Engineer: The target is a bacterial DNA-binding transcriptional regulator: MKNRSTPSKLDEQRAEEALYRSVLALRDEAEARSYFHDLCTPAELQALVDRWRVVGLLRQGLSYRQINEQTGISVTTIGRVARFLADGHGGYLAVAARLDGENK

The starting antibody Fv, numbered sequentially along each chain, is: VH: QVQLVQSGAEVKKPGSSVKVSCKASGYTFTDYWMSWVRQAPGQGLEWMGRILAGNDVTNYAQKFQGRVTITADKSTSTAYMELSSLRSEDTAVYYCARLEFMISNPDSKNYWGQGTTVTVSS VL: QSVLTQPPSASGTPGQRVTISCSGSSSSGDLLAINWYQQLPGTAPKLLIYDDSKRLRGVPDRFSGSKSGTSASLAISGLQSEDEADYYCAAGDAKFAVLVFGGGIKLTVL

Modelled complex:
Amino acid sequence: MKNRSTPSKLDEQRAEEALYRSVLALRDEAEARSYFHDLCTPAELQALVDRWRVVGLLRQGLSYRQINEQTGISVTTIGRVARFLADGHGGYLAVAARLDGENK
Amino acid sequence: QVQLVQSGAEVKKPGSSVKVSCKASGYTFTDYWMSWVRQAPGQGLEWMGRILAGNDVTNYAQKFQGRVTITADKSTSTAYMELSSLRSEDTAVYYCARLEFMISNPDSKNYWGQGTTVTVSS
Amino acid sequence: QSVLTQPPSASGTPGQRVTISCSGSSSSGDLLAINWYQQLPGTAPKLLIYDDSKRLRGVPDRFSGSKSGTSASLAISGLQSEDEADYYCAAGDAKFAVLVFGGGIKLTVL
Repeated sequence: MKNRSTPSKLDEQRAEEALYRSVLALRDEAEARSYFHDLCTPAELQALVDRWRVVGLLRQGLSYRQINEQTGISVTTIGRVARFLADGHGGYLAVAARLDGENK
Repeated sequence: QVQLVQSGAEVKKPGSSVKVSCKASGYTFTDYWMSWVRQAPGQGLEWMGRILAGNDVTNYAQKFQGRVTITADKSTSTAYMELSSLRSEDTAVYYCARLEFMISNPDSKNYWGQGTTVTVSS
Repeated sequence: QSVLTQPPSASGTPGQRVTISCSGSSSSGDLLAINWYQQLPGTAPKLLIYDDSKRLRGVPDRFSGSKSGTSASLAISGLQSEDEADYYCAAGDAKFAVLVFGGGIKLTVL
């Protein structure tokens, strides 16, 4: 009989990595739109859109209050995005920098 | 135990470059940001930039943008800082440091290397 | 990028209370929480205060931090000779994803 806890943890890590590879397989915005609409509920997609919008507004120099007033996004969400910009995994920063380079 | 061990002192001529290494041990190197901070004789601390070794994302202070390059070697758990076009004003002790911007844990610790003295003289 | 400004020096006598200041410039509402570092002569800096006012475990109660608007303060009560050091405020700048140190204050205990 297999040890259920050990294989399960490794299997979960591999499943997460497979999701990352699926995102990297997207070729353009039309495919990305189809994929995220299939993957997410409308509420889940809105939450992702909100977080990414906050990344942009923080990088423009808006305060938490200004962002909340403009968007209705909670101060708690804004603060979490700011924390990940400062001390997170670097994902927002890497993607934002690449998109800035595309706009020149 | 977390340790950051830096390469030895360097004497450089103006216009040249210096590359300082910082070998990390006692933690998962790829999970934490590594910063570089310098301190000129009798002067304050200057944060230069940082890298997250897991994905090579870097950020640089505006003062050093274009002159500093921070890299990491995951296989040796070693971070590097290279400063180019050296001037006498670049004479300083250079530290690597594992530090956070937004600390939230009362048991959190910043870890600093022993420092590397770089002297730029003509 | 944001700047944190500190006076170059301060002094006090044993047993007194001293306050060390730090003020932000330009984008005062955009700086993240203030941390305070102590640097004893010949050593690397040590974190004392984080998140504006919270003491790291093991830091004596006589050290306290506060922040109001763009200004932050570190107060040291019951001043002791071993408190003679350089003190730096630091904060992240979310706009640029960088850390900013103040210029540092040399505290002399007379």

Analyst: All structures and outcomes here are computed predictions, not measurements.

Engineer: Could light Asp30Ser, in CDR-L1, cost the binder some of its grip?

Analyst: No, the predicted grip tightens. The aspartate only grazes target Ser63, whereas serine rests against Gly61 in the same target loop. A small, uncharged side chain probably fits there more easily. The substitution is carried forward.

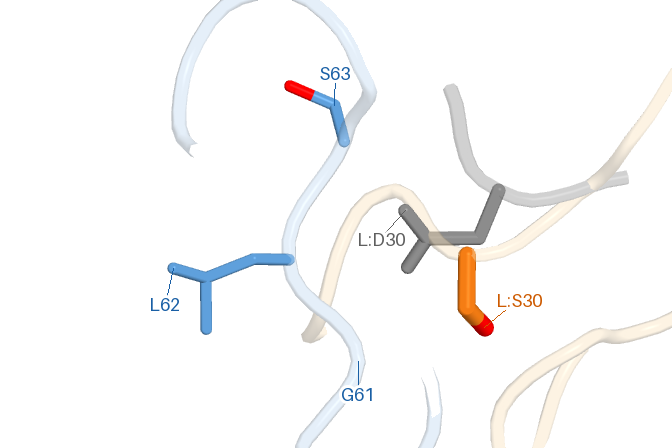
Light Asp30Ser, with the old side chain in gray, the new one in orange, and target Gly61, Leu62 and Ser63 in blue. Each close-up shows one of several predicted models, with close polar atoms joined by dashes; the description keeps to bonds found in a majority of the models.

Engineer: Is heavy Phe101His, in CDR-H3, an improvement or a regression over the best design so far?

Analyst: Neither; predicted binding is on par. The backbone hydrogen bond to target Asp87 survives, but this residue and heavy Met102 both lose their packing against target Ala86. Meanwhile, Asp87 gains a salt bridge with heavy Arg50 and contact with heavy Glu100, which may compensate. Phenylalanine stays.

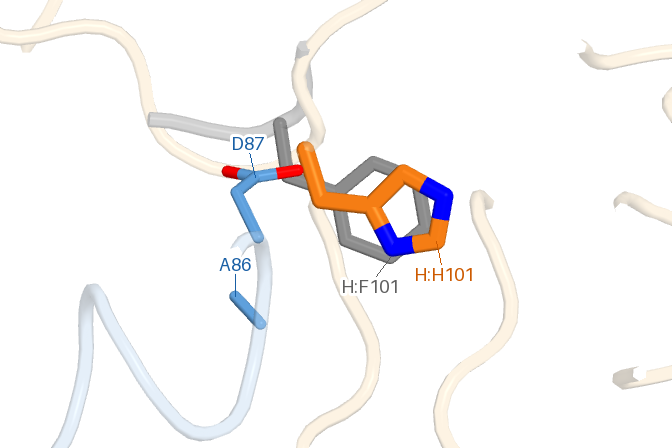
Heavy Phe101His beside target Ala86 and Asp87.

Engineer: What is the expected affinity change for heavy Phe101Met?

Analyst: A decrease, so it is dropped. Methionine keeps both the packing against target Ala86 and the backbone bond to Asp87, and the heavy Arg50 salt bridge appears again. These contacts don't explain the loss, though histidine's result suggests that a flat ring suits this position better than a flexible chain.

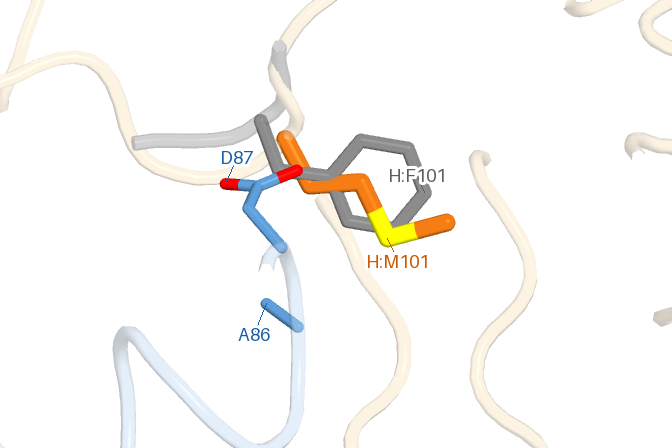
Heavy Phe101Met beside target Ala86 and Asp87.

Engineer: Would light Ser28Asn, in CDR-L1, count as affinity-maturing?

Analyst: No, it erodes predicted affinity. Serine lightly brushes target Gln60 and Gly61, and asparagine brushes only Gly61. So faint a difference offers no clear explanation. Serine stays.

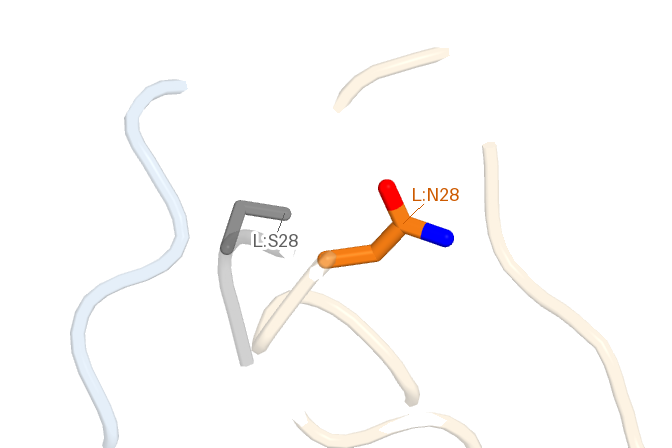
Light Ser28Asn, with the old binder laid onto the new pose and no target residue close enough to draw.

Engineer: Would you expect heavy Met102Gln with heavy Ser104Met, both in CDR-H3, to help engage the target?

Analyst: No, the pair is predicted to hinder engagement severely and is discarded. Heavy Met102 lies along target Ala82, Arg83 and Ala86. Glutamine keeps the Arg83 contact and the backbone bond to target Asp87 but loses both alanines, whose methyl groups may suit a polar amide poorly. Heavy position 104 only skims Arg83 either way, though it could share the blame.

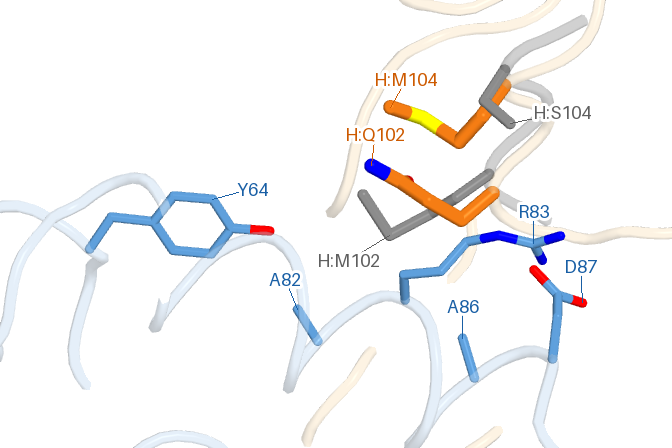
Heavy Met102Gln and Ser104Met with target Tyr64, Ala82, Arg83, Ala86 and Asp87.

Engineer: Could light Ser30Lys cost the binder some grip?

Analyst: Yes, the modelled grip loosens. Lysine keeps serine's contact with target Gly61 and also reaches Ser63, so touching more of the target is not enough. As with aspartate, placing a charge against this loop may be costly. Serine remains.

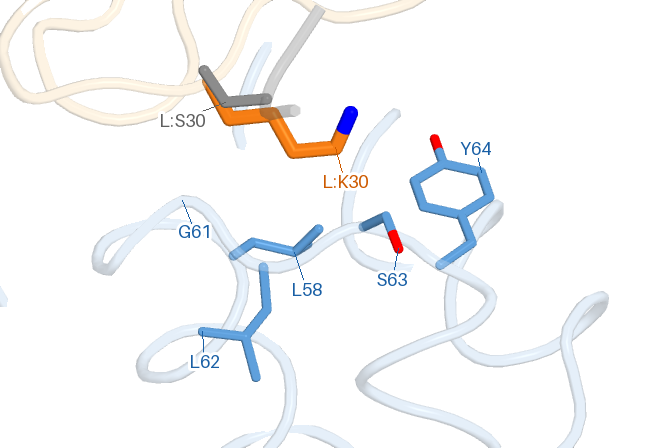
Light Ser30Lys with target Leu58 and Gly61 through Tyr64.

Engineer: Is heavy Glu100Met, in CDR-H3, together with light Ser28Ala an improvement or a regression?

Analyst: Neither; computed binding is about level. Methionine settles against target Asp87, which glutamate hardly reaches, while alanine gives up serine's faint contacts with target Gln60 and Gly61. The effects could be small or could cancel. Neither substitution is kept.

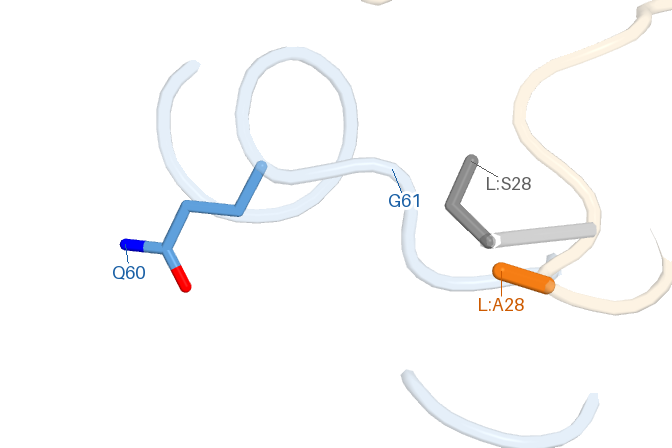
Light Ser28Ala with target Gln60 and Gly61.

Engineer: What affinity change is expected for heavy Asn55Met with heavy Asn59Tyr, in CDR-H2?

Analyst: None to speak of. Methionine trades a hydrogen bond to the target His89 backbone for glancing contacts with His89, Gly90 and Ala94, and heavy Trp33 loses its packing against target Gly90. Tyrosine lies against target Leu93, which asparagine only grazes, perhaps offsetting those losses. Both asparagines stay.

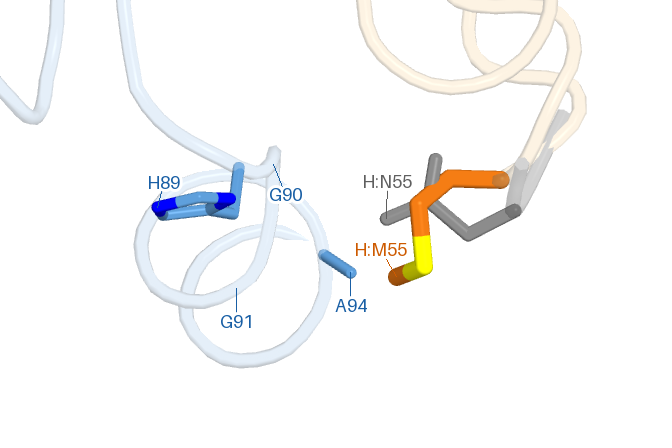
Heavy Asn55Met with target His89, Gly90, Gly91 and Ala94.

Engineer: Would heavy Arg50Leu, in CDR-H2, plus light Ser28Thr mature affinity?

Analyst: No, predicted affinity falls sharply, and the pair is rejected. This variant cannot be placed reliably on the target, so its contacts are unknown. Leucine's side chain cannot replace arginine's hydrogen bond to the target Ala86 backbone. That seems a likelier cause than disturbing the marginal contacts of light Ser28, but the effects are not separated.

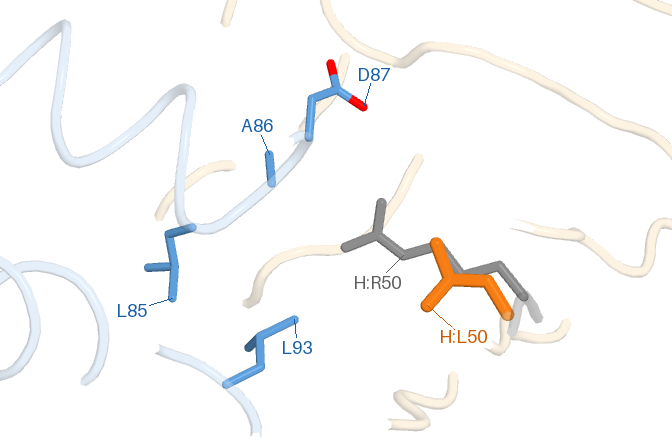
Heavy Arg50Leu with target Leu85, Ala86, Asp87 and Leu93.

Engineer: Should heavy Trp33His, in CDR-H1, with heavy Arg50Met help engagement?

Analyst: No, predicted engagement is far poorer. Tryptophan spans target Asp87, Gly90 and Leu93 and hydrogen-bonds to the Gly88 backbone, while the smaller histidine merely skims Asp87 and Gly88. Methionine loses arginine's bond to target Ala86. Heavy Phe101 gains contact with Asp87, but packing is lost between heavy Met102 and Ala86, and between light Lys95 and target Arg59. Losing a broad ring and the bonds to the backbone probably undermines the site, so both original residues stay.

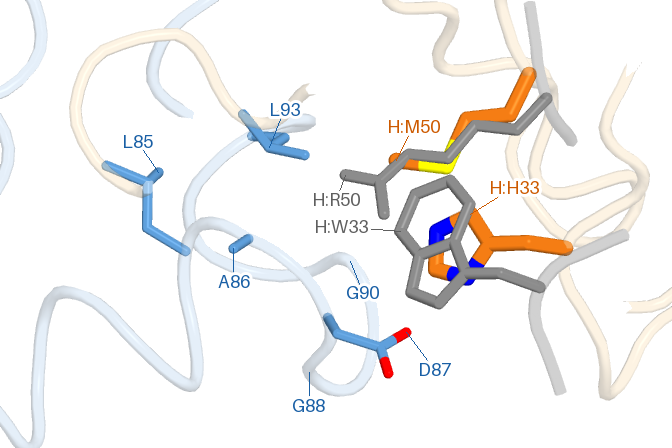
Heavy Trp33His and Arg50Met with target Leu85 through Gly88, Gly90 and Leu93.

Engineer: Could combining heavy Phe101His and light Ser28Asn loosen the grip?

Analyst: No, the predicted grip stays about as before, in a shifted pose. Asparagine now hydrogen-bonds to the backbones of target Leu58 and Leu62, while histidine keeps its backbone bond to target Asp87 and packs there instead of on Ala86. Other gains include the heavy Arg50 salt bridge, and losses include the bond from heavy Asn55 to target His89. The shift may explain why asparagine is tolerated here but not alone. The pair is not adopted.

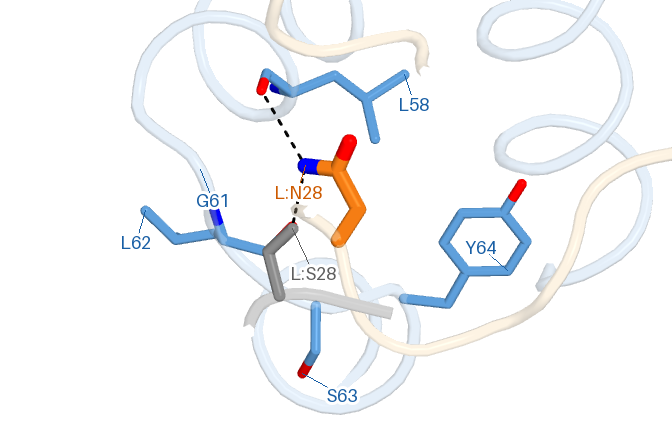
Light Ser28Asn with target Leu58 and Gly61 through Tyr64, the old binder laid onto the new pose.

Engineer: Is light Gly29Ser, in CDR-L1, with light Gly92Phe, in CDR-L3, an improvement or a regression?

Analyst: An improvement in predicted binding, and both are carried forward. Serine turns a loose approach to the target loop into a hydrogen bond with the Gly61 backbone. Phenylalanine covers target Leu85 and Ala86, where glycine makes no lasting contact, although heavy Met102 loses target Ala82. The gain could come from the new bond, the buried nonpolar surface, or both.

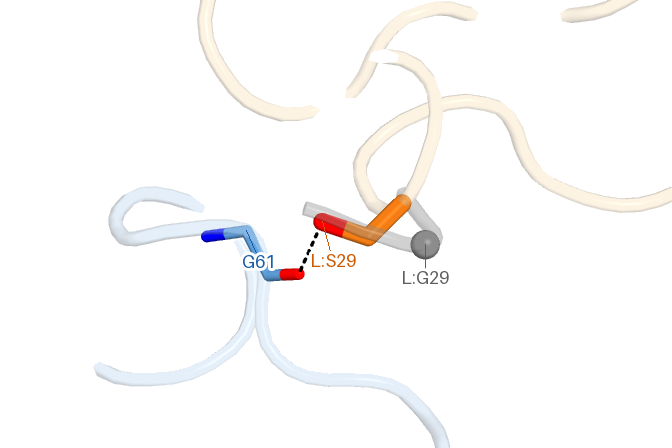
Light Gly29Ser beside target Gly61.

Engineer: What is the expected affinity change for heavy Leu52Thr, in CDR-H2, with light Ser30Asn?

Analyst: Essentially none. Leucine's packing against target His89 and serine's against target Gly61 both fade to a light touch. New contacts, from heavy Val57 to target Gly90 and heavy Met102 to target Ala82, may make up the difference. The best design so far is unchanged.

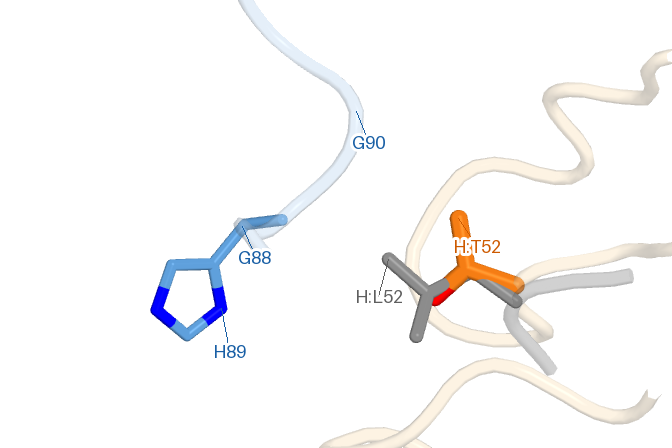
Heavy Leu52Thr with target Gly88, His89 and Gly90.

Engineer: Would heavy Met102Phe be affinity-maturing?

Analyst: No, computed affinity declines. Phenylalanine keeps methionine's contacts with target Arg83, Ala86 and Asp87 and adds Ala82, so the contacts don't account for it. Possibly a rigid ring follows this helix less comfortably than a flexible nonpolar chain. Methionine stays.

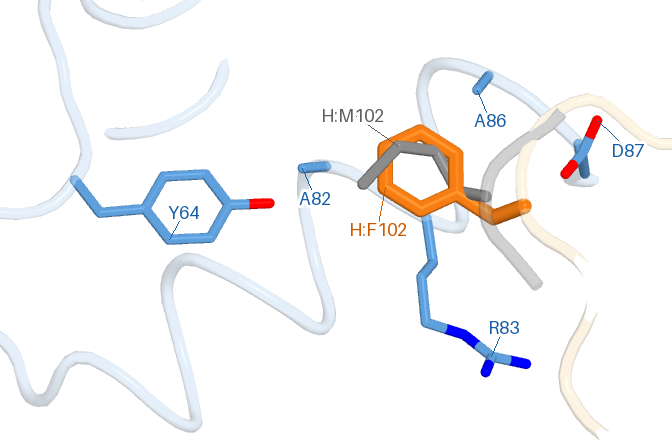
Heavy Met102Phe with target Tyr64, Ala82, Arg83, Ala86 and Asp87.

Engineer: Would you expect heavy Asp56Gly, in CDR-H2, with heavy Glu100Lys to help?

Analyst: No, modelled engagement seems unaffected. Heavy position 56 has no stable contact either way. Lysine lies more closely against target Asp87 than glutamate does, but light Leu32 loses its packing against target Tyr64. Despite the seemingly better charge match, the pair brings no net gain and is set aside.

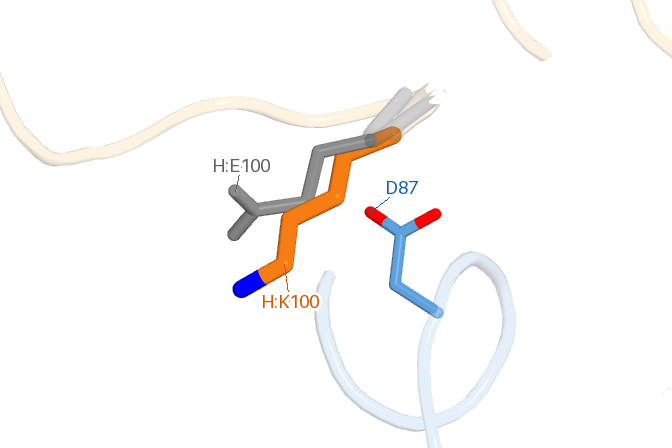
Heavy Glu100Lys beside target Asp87.

Engineer: Could heavy Leu52Tyr, together with heavy Ile103Pro in CDR-H3, cost some grip?

Analyst: No, the predicted grip tightens, and both are kept. Tyrosine, like leucine, rests against target His89, but offers it an aromatic face. Proline just reaches target Asp87, where isoleucine makes no lasting contact, and may stiffen its loop. Heavy Val57 also gains packing against target Ala94, and heavy Met102 against target Ala82. Neither substitution can be credited alone.

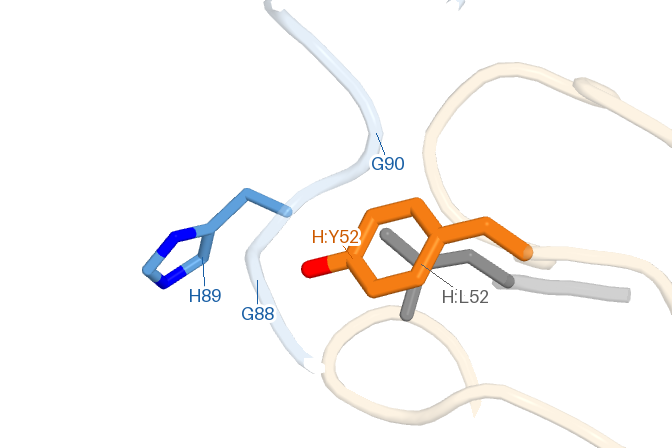
Heavy Leu52Tyr with target Gly88, His89 and Gly90.

Engineer: Which design is best overall?

Analyst: The one carrying light Gly29Ser, Asp30Ser and Gly92Phe with heavy Leu52Tyr and Ile103Pro. It is predicted to bind far better than the start, with a confidently modelled interface: VH: QVQLVQSGAEVKKPGSSVKVSCKASGYTFTDYWMSWVRQAPGQGLEWMGRIYAGNDVTNYAQKFQGRVTITADKSTSTAYMELSSLRSEDTAVYYCARLEFMPSNPDSKNYWGQGTTVTVSS VL: QSVLTQPPSASGTPGQRVTISCSGSSSSSSLLAINWYQQLPGTAPKLLIYDDSKRLRGVPDRFSGSKSGTSASLAISGLQSEDEADYYCAAFDAKFAVLVFGGGIKLTVL

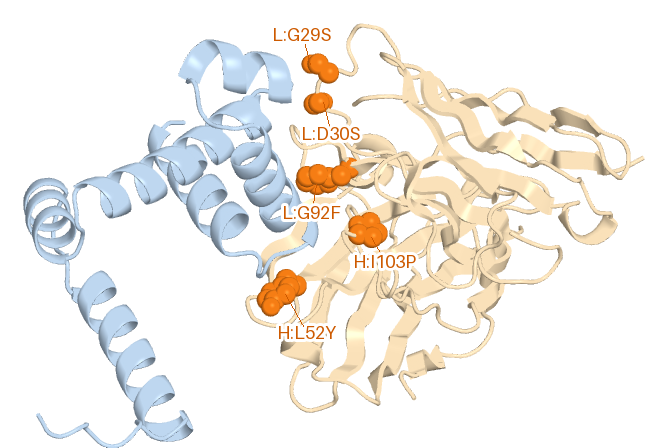
The whole final complex, with the target pale blue, the binder pale orange, and side chains that differ from the start as orange spheres.

Engineer: What does this target want from a binder?

Analyst: The predictions favor hydrogen bonds to its backbone, surrounded by close packing. Along the target stretch from Ala82 to Ala94, they favor the broad ring of heavy Trp33 and the long hydrogen-bond donor of heavy Arg50, although the evidence for both comes from paired substitutions. Beside these, a ring suits heavy position 101 and flexible, nonpolar methionine suits heavy 102. Aromatics at heavy 52 and light 92 cover target His89 and the Leu85 and Ala86 patch, favored in combination with heavy Pro103 and light Ser29 respectively. Around target Gly61, the preference is for small, neutral serines at light positions 28 to 30.

The predictions argue against charge at light 30, asparagine alone at light 28, methionine at heavy 101, phenylalanine at heavy 102, and the pairs that remove heavy Trp33, Arg50 or Met102. Extra contacts alone do not ensure better predicted binding.